Scientist: The target is an OmpA family protein from Rhodospirillales.

Target sequence: MPSAAGQLTAVIYFGHGSTGLDNNDLSVLRDVVAIQRQNNARILVVGHSSSRTGSTDAVNHRAVNLETSLKRADSVARALRRLGVPAGQVVTEARADNQPVFHEFMPTGEAGNRRAEIYLAY

Starting nanobody: EVQLQASGGGFVQPGGSLRLSCAASGAISNIIRTGWFRQAPGKEREFVSAITTSSGSTHYYADSVKGRFTISRDNSKNTVYLQMNSLRAEDTATYYCAWAASSPPRGIIIYWGQGTQVTVSS

Predicted structure:
């Protein structure tokens, strides 16, 4: 059986500490919405953060990364809902893990850790 | 929009060979990588192989397939291939092709084909 997590369909990258979306990001999300509508898909948005913060405490460092990851996922999810995806079909998740998904296939590096991944499940 | 058609799967005995093909219909601008993934029942989709589309193409392989599988691309036919030799039972899976396109300035869209089944059984 296929995984319930769905297919990785888009990735949005962010600047250091940034959680906001610009018009170019919205263009990517409009493409995602088109695919979602064609398939009546459920969407999972997974936010990630850079390993670097201003904190020197390992516990506080992890908490700041998780907060940033959550804000990234929330920004994308809110944009998807504004673009017409039903609220019941968008779920968010936050991770402090800095390993890019399918890194052999996707660009890597420090900037690559600051991202939101968008999965579609059919 | 863009559709990917994967083909070439089948039943084969251990030690046998198969050649998978993935043809893209429609134009996809800004392709940065094409590749293959596979998914066995009850397992997560895993990376198999990829090839970059830039000049000086780079070939990537999962450790489990190095030396047995060869990825290649025919740009004139908009097609990527996976030659699978010395097949083993653990290669049994549905094989999916994927094409990643850059959506400037900082987004990536991934297009997925339907699967083609490969079954290796004695």
């Amino acid at each position: 059986m296929p995984s319930a997590a769905g297919q990785l369909t888009a990735v949005i990258y962010f600047g250091h500490g940034s959680t906001g979306l610009d018009n170019n990001d919205l263009s990517v999300l409009r493409d995602v919405v088109a695919i979602q509508r064609q398939n009546n898909a459920r969407i999972l948005v997974v936010g990630h953060s850079s390993s670097r913060t201003g904190s020197t405490d390992a516990v506080n460092h992890r908490a700041v990364n998780l907060e940033t990851s959550l804000k990234r996922a929330d920004s994308v999810a809110r944009a998807l809902r504004r673009l017409g995806v039903p609220a019941g079909q968008v779920v968010t998740e936050a991770r402090a893990d800095n390993q890019p998904v399918f890194h052999e296939f996707m660009p890597t590096g420090e900037a690559g850790n600051r991202r939101a991944e968008i999965y579609l499940a059919y | 929009e863009v559709q990917l058609q994967a083909s070439g799967g089948g039943f084969v005995q251990p030690g046998g060979s198969l050649r998978l093909s993935c043809a893209a219909s429609g134009a996809i601008s800004n392709i940065i990588r094409t590749g293959w993934f596979r998914q066995a029942p009850g397992k997560e989709r895993e990376f198999v192989s990829a090839i970059t589309t830039s000049s000086g193409s780079t070939h990537y392989y999962a450790d489990s397939v190095k030396g047995r599988f060869t990825i290649s691309r025919d740009n004139s036919k908009n097609t990527v291939y996976l030659q699978m030799n010395s097949l083993r039972a653990e290669d049994t899976a549905t094989y999916y092709c994927a094409w990643a396109a850059s959506s400037p300035p900082r987004g990536i869209i991934i297009y997925w084909g339907q699967g083609t089944q490969v079954t290796v059984s004695s």

Colleague: All structures and outcomes here come from computation, not from an experiment.

Scientist: Numbering sequentially along each chain, what does p.Ala100Lys in the binder's CDR3 do?

Colleague: It is computed to be neutral, so the starting design remains the incumbent. Like alanine, lysine rests against target Phe105, and it adds a hydrogen bond to that residue's backbone. Binder Arg106 loses its backbone pairing with target Tyr13, perhaps offsetting the gain.

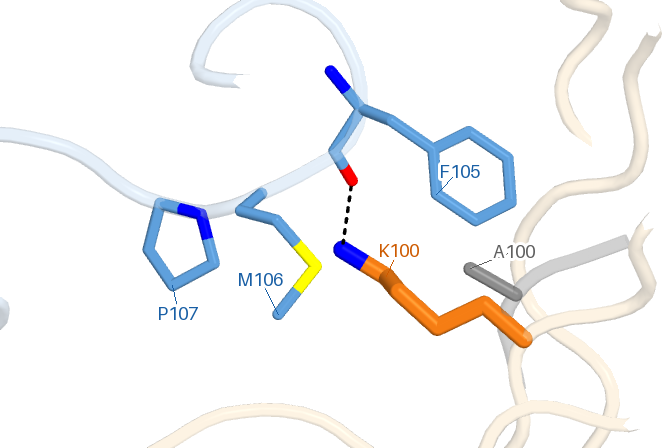
Binder p.Ala100Lys with target Phe105, Met106 and Pro107, the old side chain in gray, the new in orange and target residues in blue. In every panel, a dashed line is a polar contact in that particular model; only those that persist from model to model count as bonds in the text.

Scientist: And p.Arg33His + p.Gly35Asp + p.Ile110Thr, across CDR1 and CDR3?

Colleague: That design is computed to be strongly unfavorable, with no reliable pose. In the incumbent, Arg33 and Gly35 border target Phe105, while Ile110 contacts target Leu8, Thr9 and Met106. Aspartate and threonine may suit these largely nonpolar surroundings poorly.

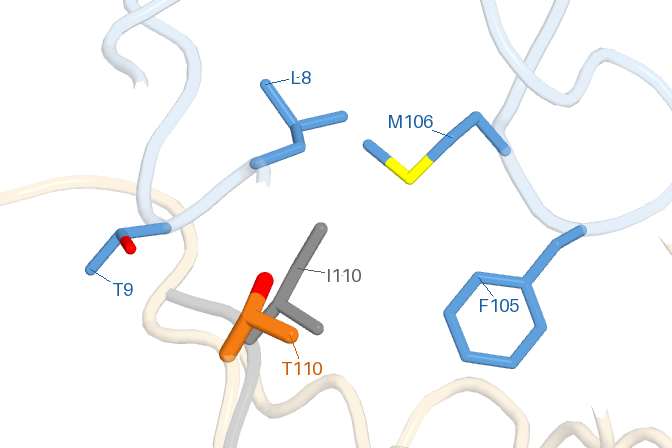
Binder p.Ile110Thr, overlaid on the earlier pose, with target Leu8, Thr9, Phe105 and Met106.

Scientist: What about p.Gly35Pro alone?

Colleague: It is computed to be unfavorable. Proline presses against target Phe105, which glycine only grazes, but binder Ala50 loses that ring, and binder Phe37 and Arg45 lose target Phe102 and Gln7, respectively. Proline may shift how the framework sits.

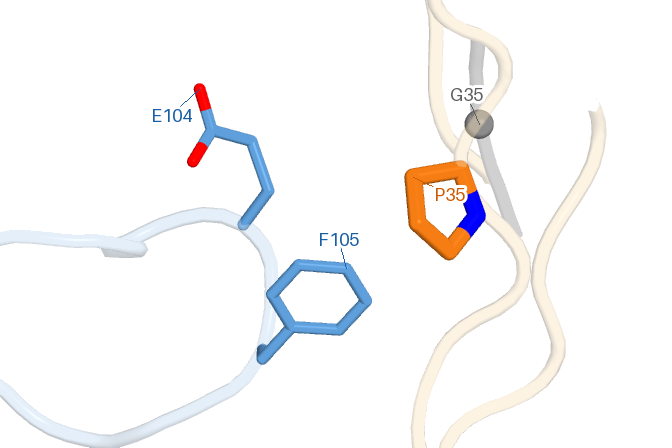
Binder p.Gly35Pro with target Glu104 and Phe105.

Scientist: How does p.Thr34Glu + p.Arg106Met + p.Ile109Ala fare?

Colleague: The combination is computed to be highly unfavorable, and its placement is uncertain. Binder Thr34 and Ile109 make only glancing contacts, whereas Arg106 hydrogen-bonds to target Tyr13 and forms a salt bridge with target Asp25. Uncharged methionine cannot keep that bridge, one possible cause.

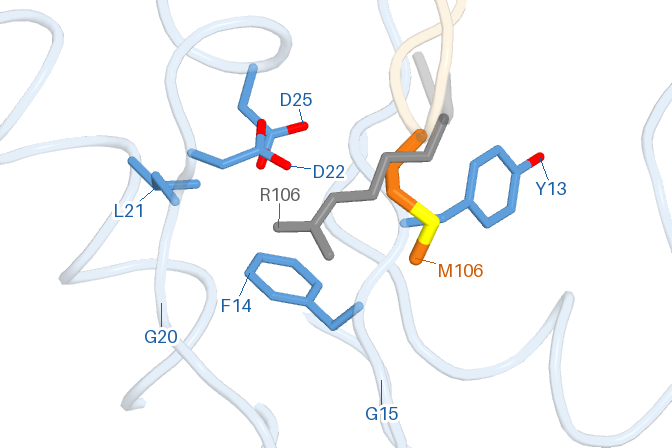
Binder p.Arg106Met with target residues including Tyr13, Gly20 and Asp25.

Scientist: What happens with just p.Arg33Ala?

Colleague: This is computed to be strongly unfavorable, leaving no dependable pose. Arginine hydrogen-bonds to the backbone of target Glu104 and lies against target Phe105. Alanine is presumably too short to replace it.

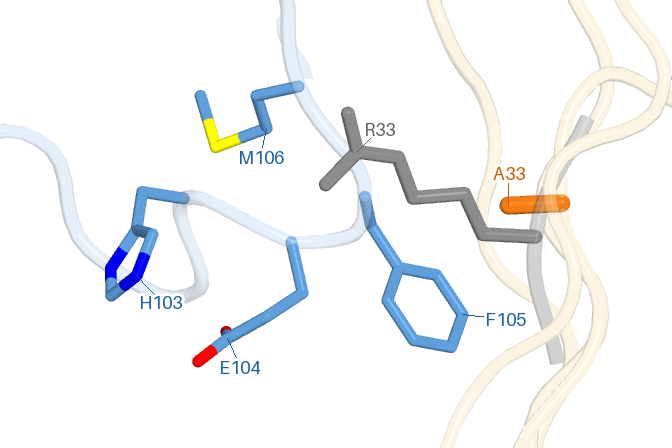
Binder p.Arg33Ala with target His103, Glu104, Phe105 and Met106.

Scientist: And p.Ile109Val in CDR3?

Colleague: Valine is computed to be favorable and enters the incumbent. Both side chains merely brush target Thr9, Ala10, Val28 and Asp31, so the contacts do not explain the gain.

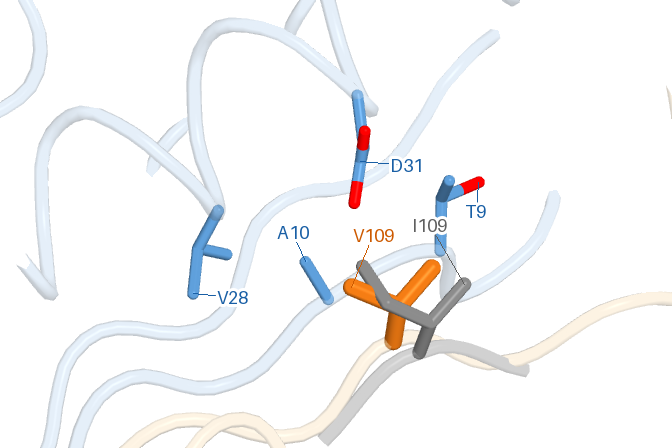
Binder p.Ile109Val with target Thr9, Ala10, Val28 and Asp31.

Scientist: What about p.Thr34Ala + p.Ala50Lys + p.Pro105Asp, one in each CDR?

Colleague: Together they are computed to be very unfavorable. Binder position 34 still grazes target Phe105, and the new lysine reaches the backbone of target Glu104. However, binder Arg33 loses its bond there, binder Phe47 leaves target Phe105, and aspartate gives up proline's contact with target Asn24. Lysine may crowd its neighbors, though its effect is not isolated.

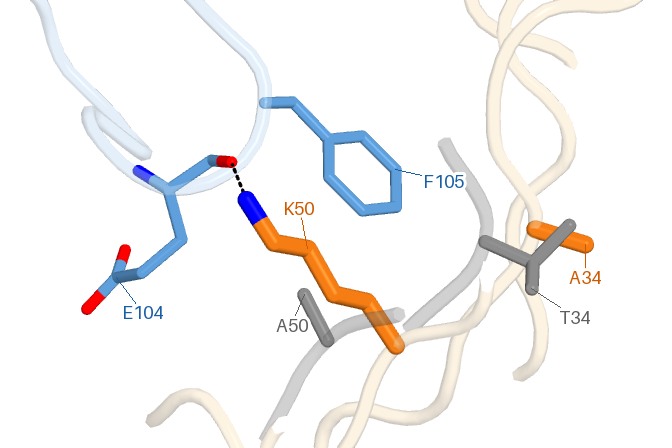
Binder p.Thr34Ala + p.Ala50Lys with target Glu104 and Phe105.

Scientist: And p.Ala100Leu + p.Ser103Trp + p.Ile108Phe, all in CDR3?

Colleague: This design is computed to be favorable and becomes the incumbent. Leucine extends alanine's contact with target Phe105 to Met106 and Pro107. Where serine skims the target helix, tryptophan covers its Ser27, Val28 and Asp31, hydrogen-bonding to the aspartate. Phenylalanine keeps isoleucine's contacts. Burying more surface plausibly outweighs losses such as binder Arg33's bond to target Glu104, but no single mutation can be credited.

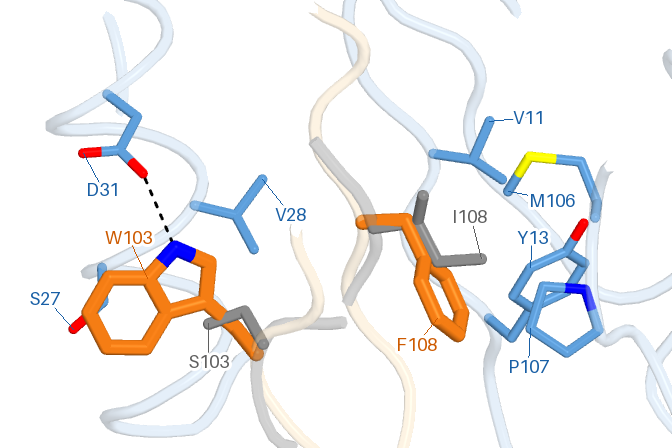
Binder p.Ser103Trp + p.Ile108Phe with target residues including Tyr13, Val28, Asp31 and Met106.

Scientist: What does p.Arg33Lys do?

Colleague: The swap is computed to be neutral, so arginine stays. Lysine keeps the packing and hydrogen bond with target Phe105, though not the contact with target Pro107. Another long, positive side chain apparently serves.

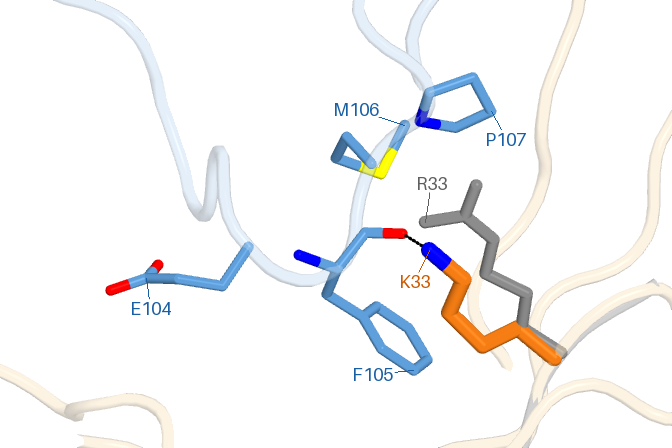
Binder p.Arg33Lys with target Glu104, Phe105, Met106 and Pro107.

Scientist: And next door, p.Thr34Val?

Colleague: It is computed to be strongly unfavorable, and the binder docks differently. Threonine only brushes target Phe105, and valine makes no consistent contact. The hydroxyl might support CDR1's shape, but the contacts leave the cause open.

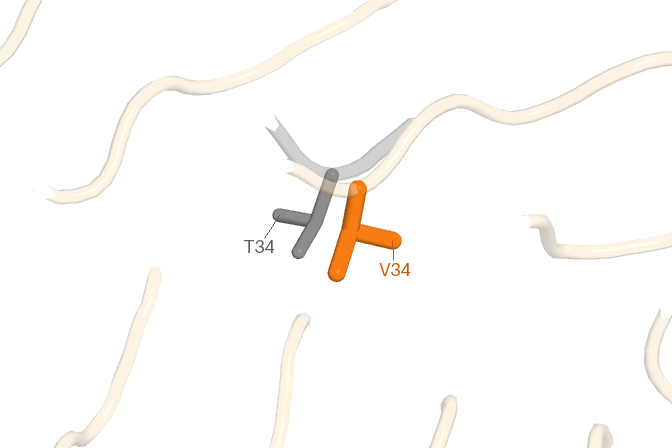
Binder p.Thr34Val, with the earlier binder overlaid on the variant's pose.

Scientist: How about p.Ala101Lys in CDR3?

Colleague: Lysine is computed to be favorable here and is carried forward. Alanine has no steady partner, while lysine forms a salt bridge with target Asp31. Its reach and charge probably suit this acidic spot on the helix.

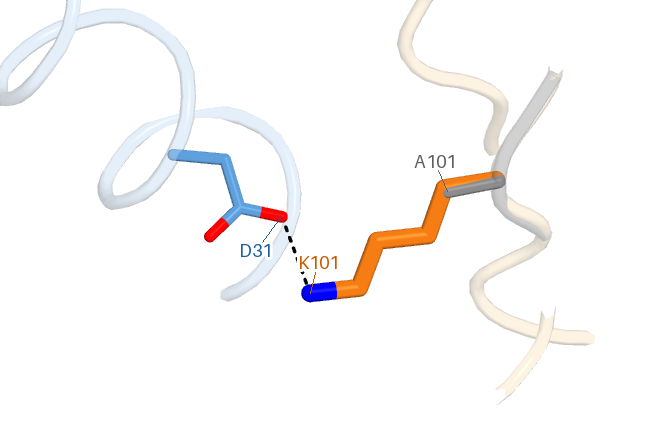
Binder p.Ala101Lys with target Asp31.

Scientist: What of p.Ala98Gly + p.Phe108Ile + p.Ile110Pro?

Colleague: These CDR3 mutations are computed to be highly unfavorable, and no trustworthy pose emerges. In the incumbent, Phe108 and Ile110 pair backbone to backbone with target strand residues Val11 and Thr9. Proline lacks the amide hydrogen used in such pairing, and glycine removes a methyl group touching target Phe105. Either could contribute.

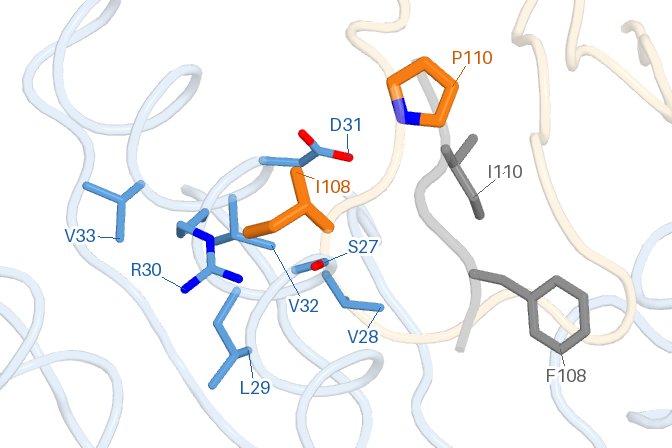
Binder p.Phe108Ile + p.Ile110Pro, overlaid on the earlier pose, with target Ser27 through Val33.

Scientist: And p.Leu100Met + p.Trp103Ser + p.Phe108Val?

Colleague: The result is computed to be strongly unfavorable. Methionine preserves leucine's contacts, but serine gives up tryptophan's packing on the target helix, and valine no longer reaches target Tyr13, Met106 or Pro107. Binder Lys101 also loses its salt bridge. The smaller side chains likely leave the interface underfilled.

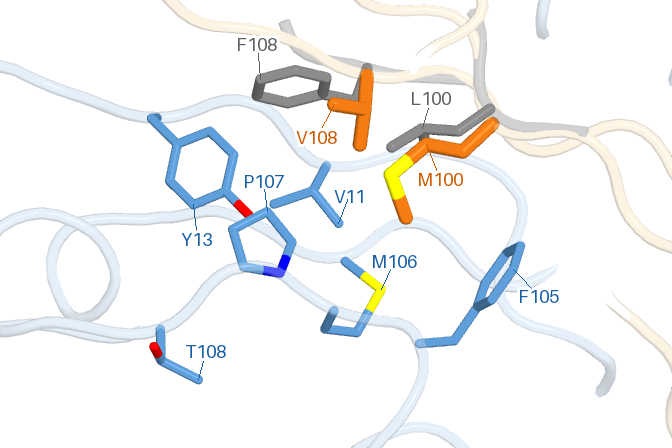
Binder p.Leu100Met + p.Phe108Val with target Val11, Tyr13 and Phe105 through Thr108.

Scientist: How does p.Ile32Leu + p.Trp99Val + p.Ile110Val compare?

Colleague: It is computed to be unfavorable. In CDR1, Leu32 only grazes target Pro107, where isoleucine sits snugly. Binder position 99 stays marginal to the interface. Binder Val110 keeps the pairing with target Thr9 but loses target Leu8 and Phe105, so reduced nonpolar packing may be the cost.

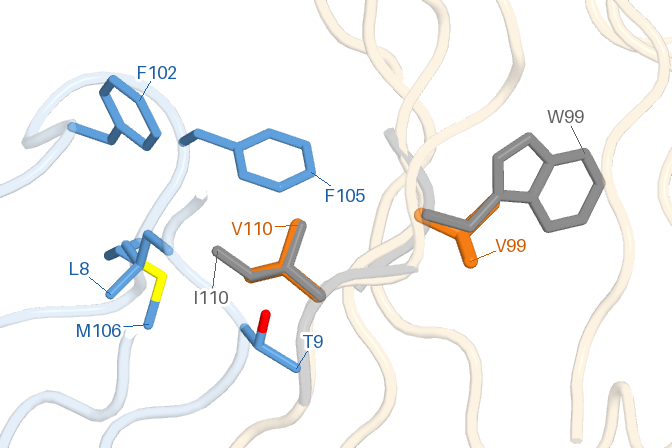
Binder p.Trp99Val + p.Ile110Val with target residues including Leu8, Thr9 and Phe105.

Scientist: And p.Arg106Met + p.Phe108Leu + p.Ile110Thr?

Colleague: That set is computed to be very unfavorable, with no convincing placement. It removes the charge facing target Asp25, the ring against target Tyr13 and some nonpolar bulk beside target Leu8. Their shares cannot be separated.

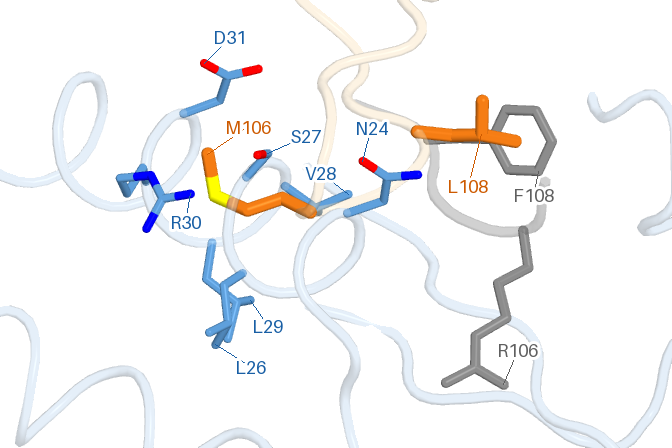
Binder p.Arg106Met + p.Phe108Leu, overlaid on the earlier pose, with target Asn24 and Leu26 through Asp31.

Scientist: What about p.Arg33Asp?

Colleague: Reversing the charge is computed to be strongly unfavorable. Aspartate still touches target Phe105 but cannot donate arginine's hydrogen bonds to the backbone of target Glu104 and Phe105. Alongside alanine and lysine, it suggests that length and positive charge matter here.

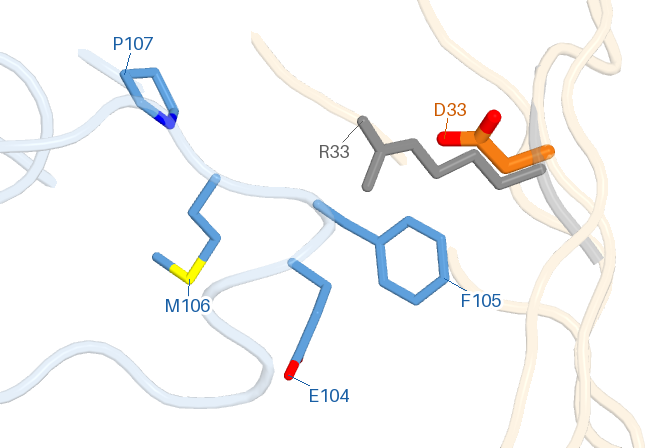
Binder p.Arg33Asp with target Glu104, Phe105, Met106 and Pro107.

Scientist: And p.Arg33Ser + p.Leu100Tyr + p.Phe108Trp?

Colleague: This design is computed to be highly unfavorable. Tryptophan adds hydrogen bonds to target Tyr13 and Pro107, but tyrosine loses leucine's contact with that proline, and serine forfeits arginine's bonds to the target backbone. Losing arginine is a plausible cause, given the single mutations there.

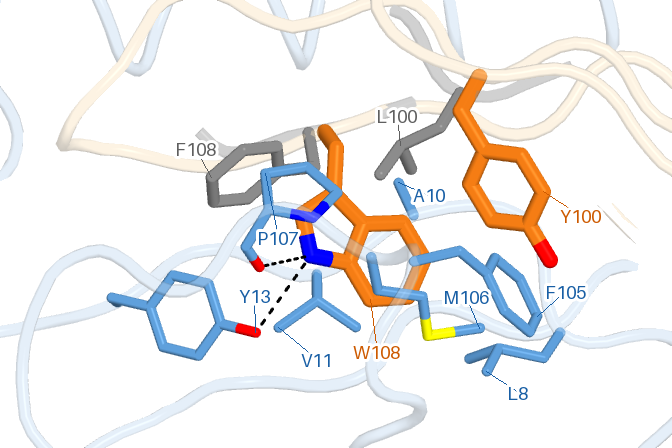
Binder p.Leu100Tyr + p.Phe108Trp with target residues including Val11, Tyr13, Phe105 and Pro107.

Scientist: Which design is best overall?

Colleague: The incumbent, carrying p.Ala100Leu + p.Ala101Lys + p.Ser103Trp + p.Ile108Phe + p.Ile109Val. It is computed to be far more favorable than the start, with a confidently predicted interface.

Its sequence: EVQLQASGGGFVQPGGSLRLSCAASGAISNIIRTGWFRQAPGKEREFVSAITTSSGSTHYYADSVKGRFTISRDNSKNTVYLQMNSLRAEDTATYYCAWLKSWPPRGFVIYWGQGTQVTVSS

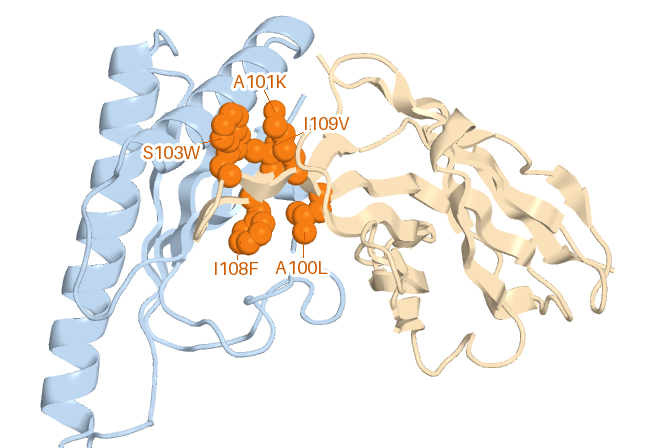
The whole final complex, with the target pale blue, the binder pale orange and side chains that differ from the start as orange spheres.

Scientist: What does this target want from a binder?

Colleague: The predictions favor a CDR3 that pairs its backbone with target Thr9, Val11 and Tyr13, carrying bulky nonpolar side chains such as binder Phe108 and Ile110. Facing the target helix, they favor positive binder residues, Lys101 and Arg106, opposite target Asp31 and Asp25, alongside the binder's broad Trp103 and compact Val109.

Around target Phe105, they favor a nonpolar cradle of binder Phe37, Phe47, Ala50, Ala98 and Leu100, with arginine or lysine at binder position 33 bonding to the target backbone.

In the binder, they disfavor a short or acidic residue at 33, valine at 34 and proline at 35. Less certainly, since those mutations come in groups, they also disfavor removing the charge at 106 or shrinking 103, 108 and 110.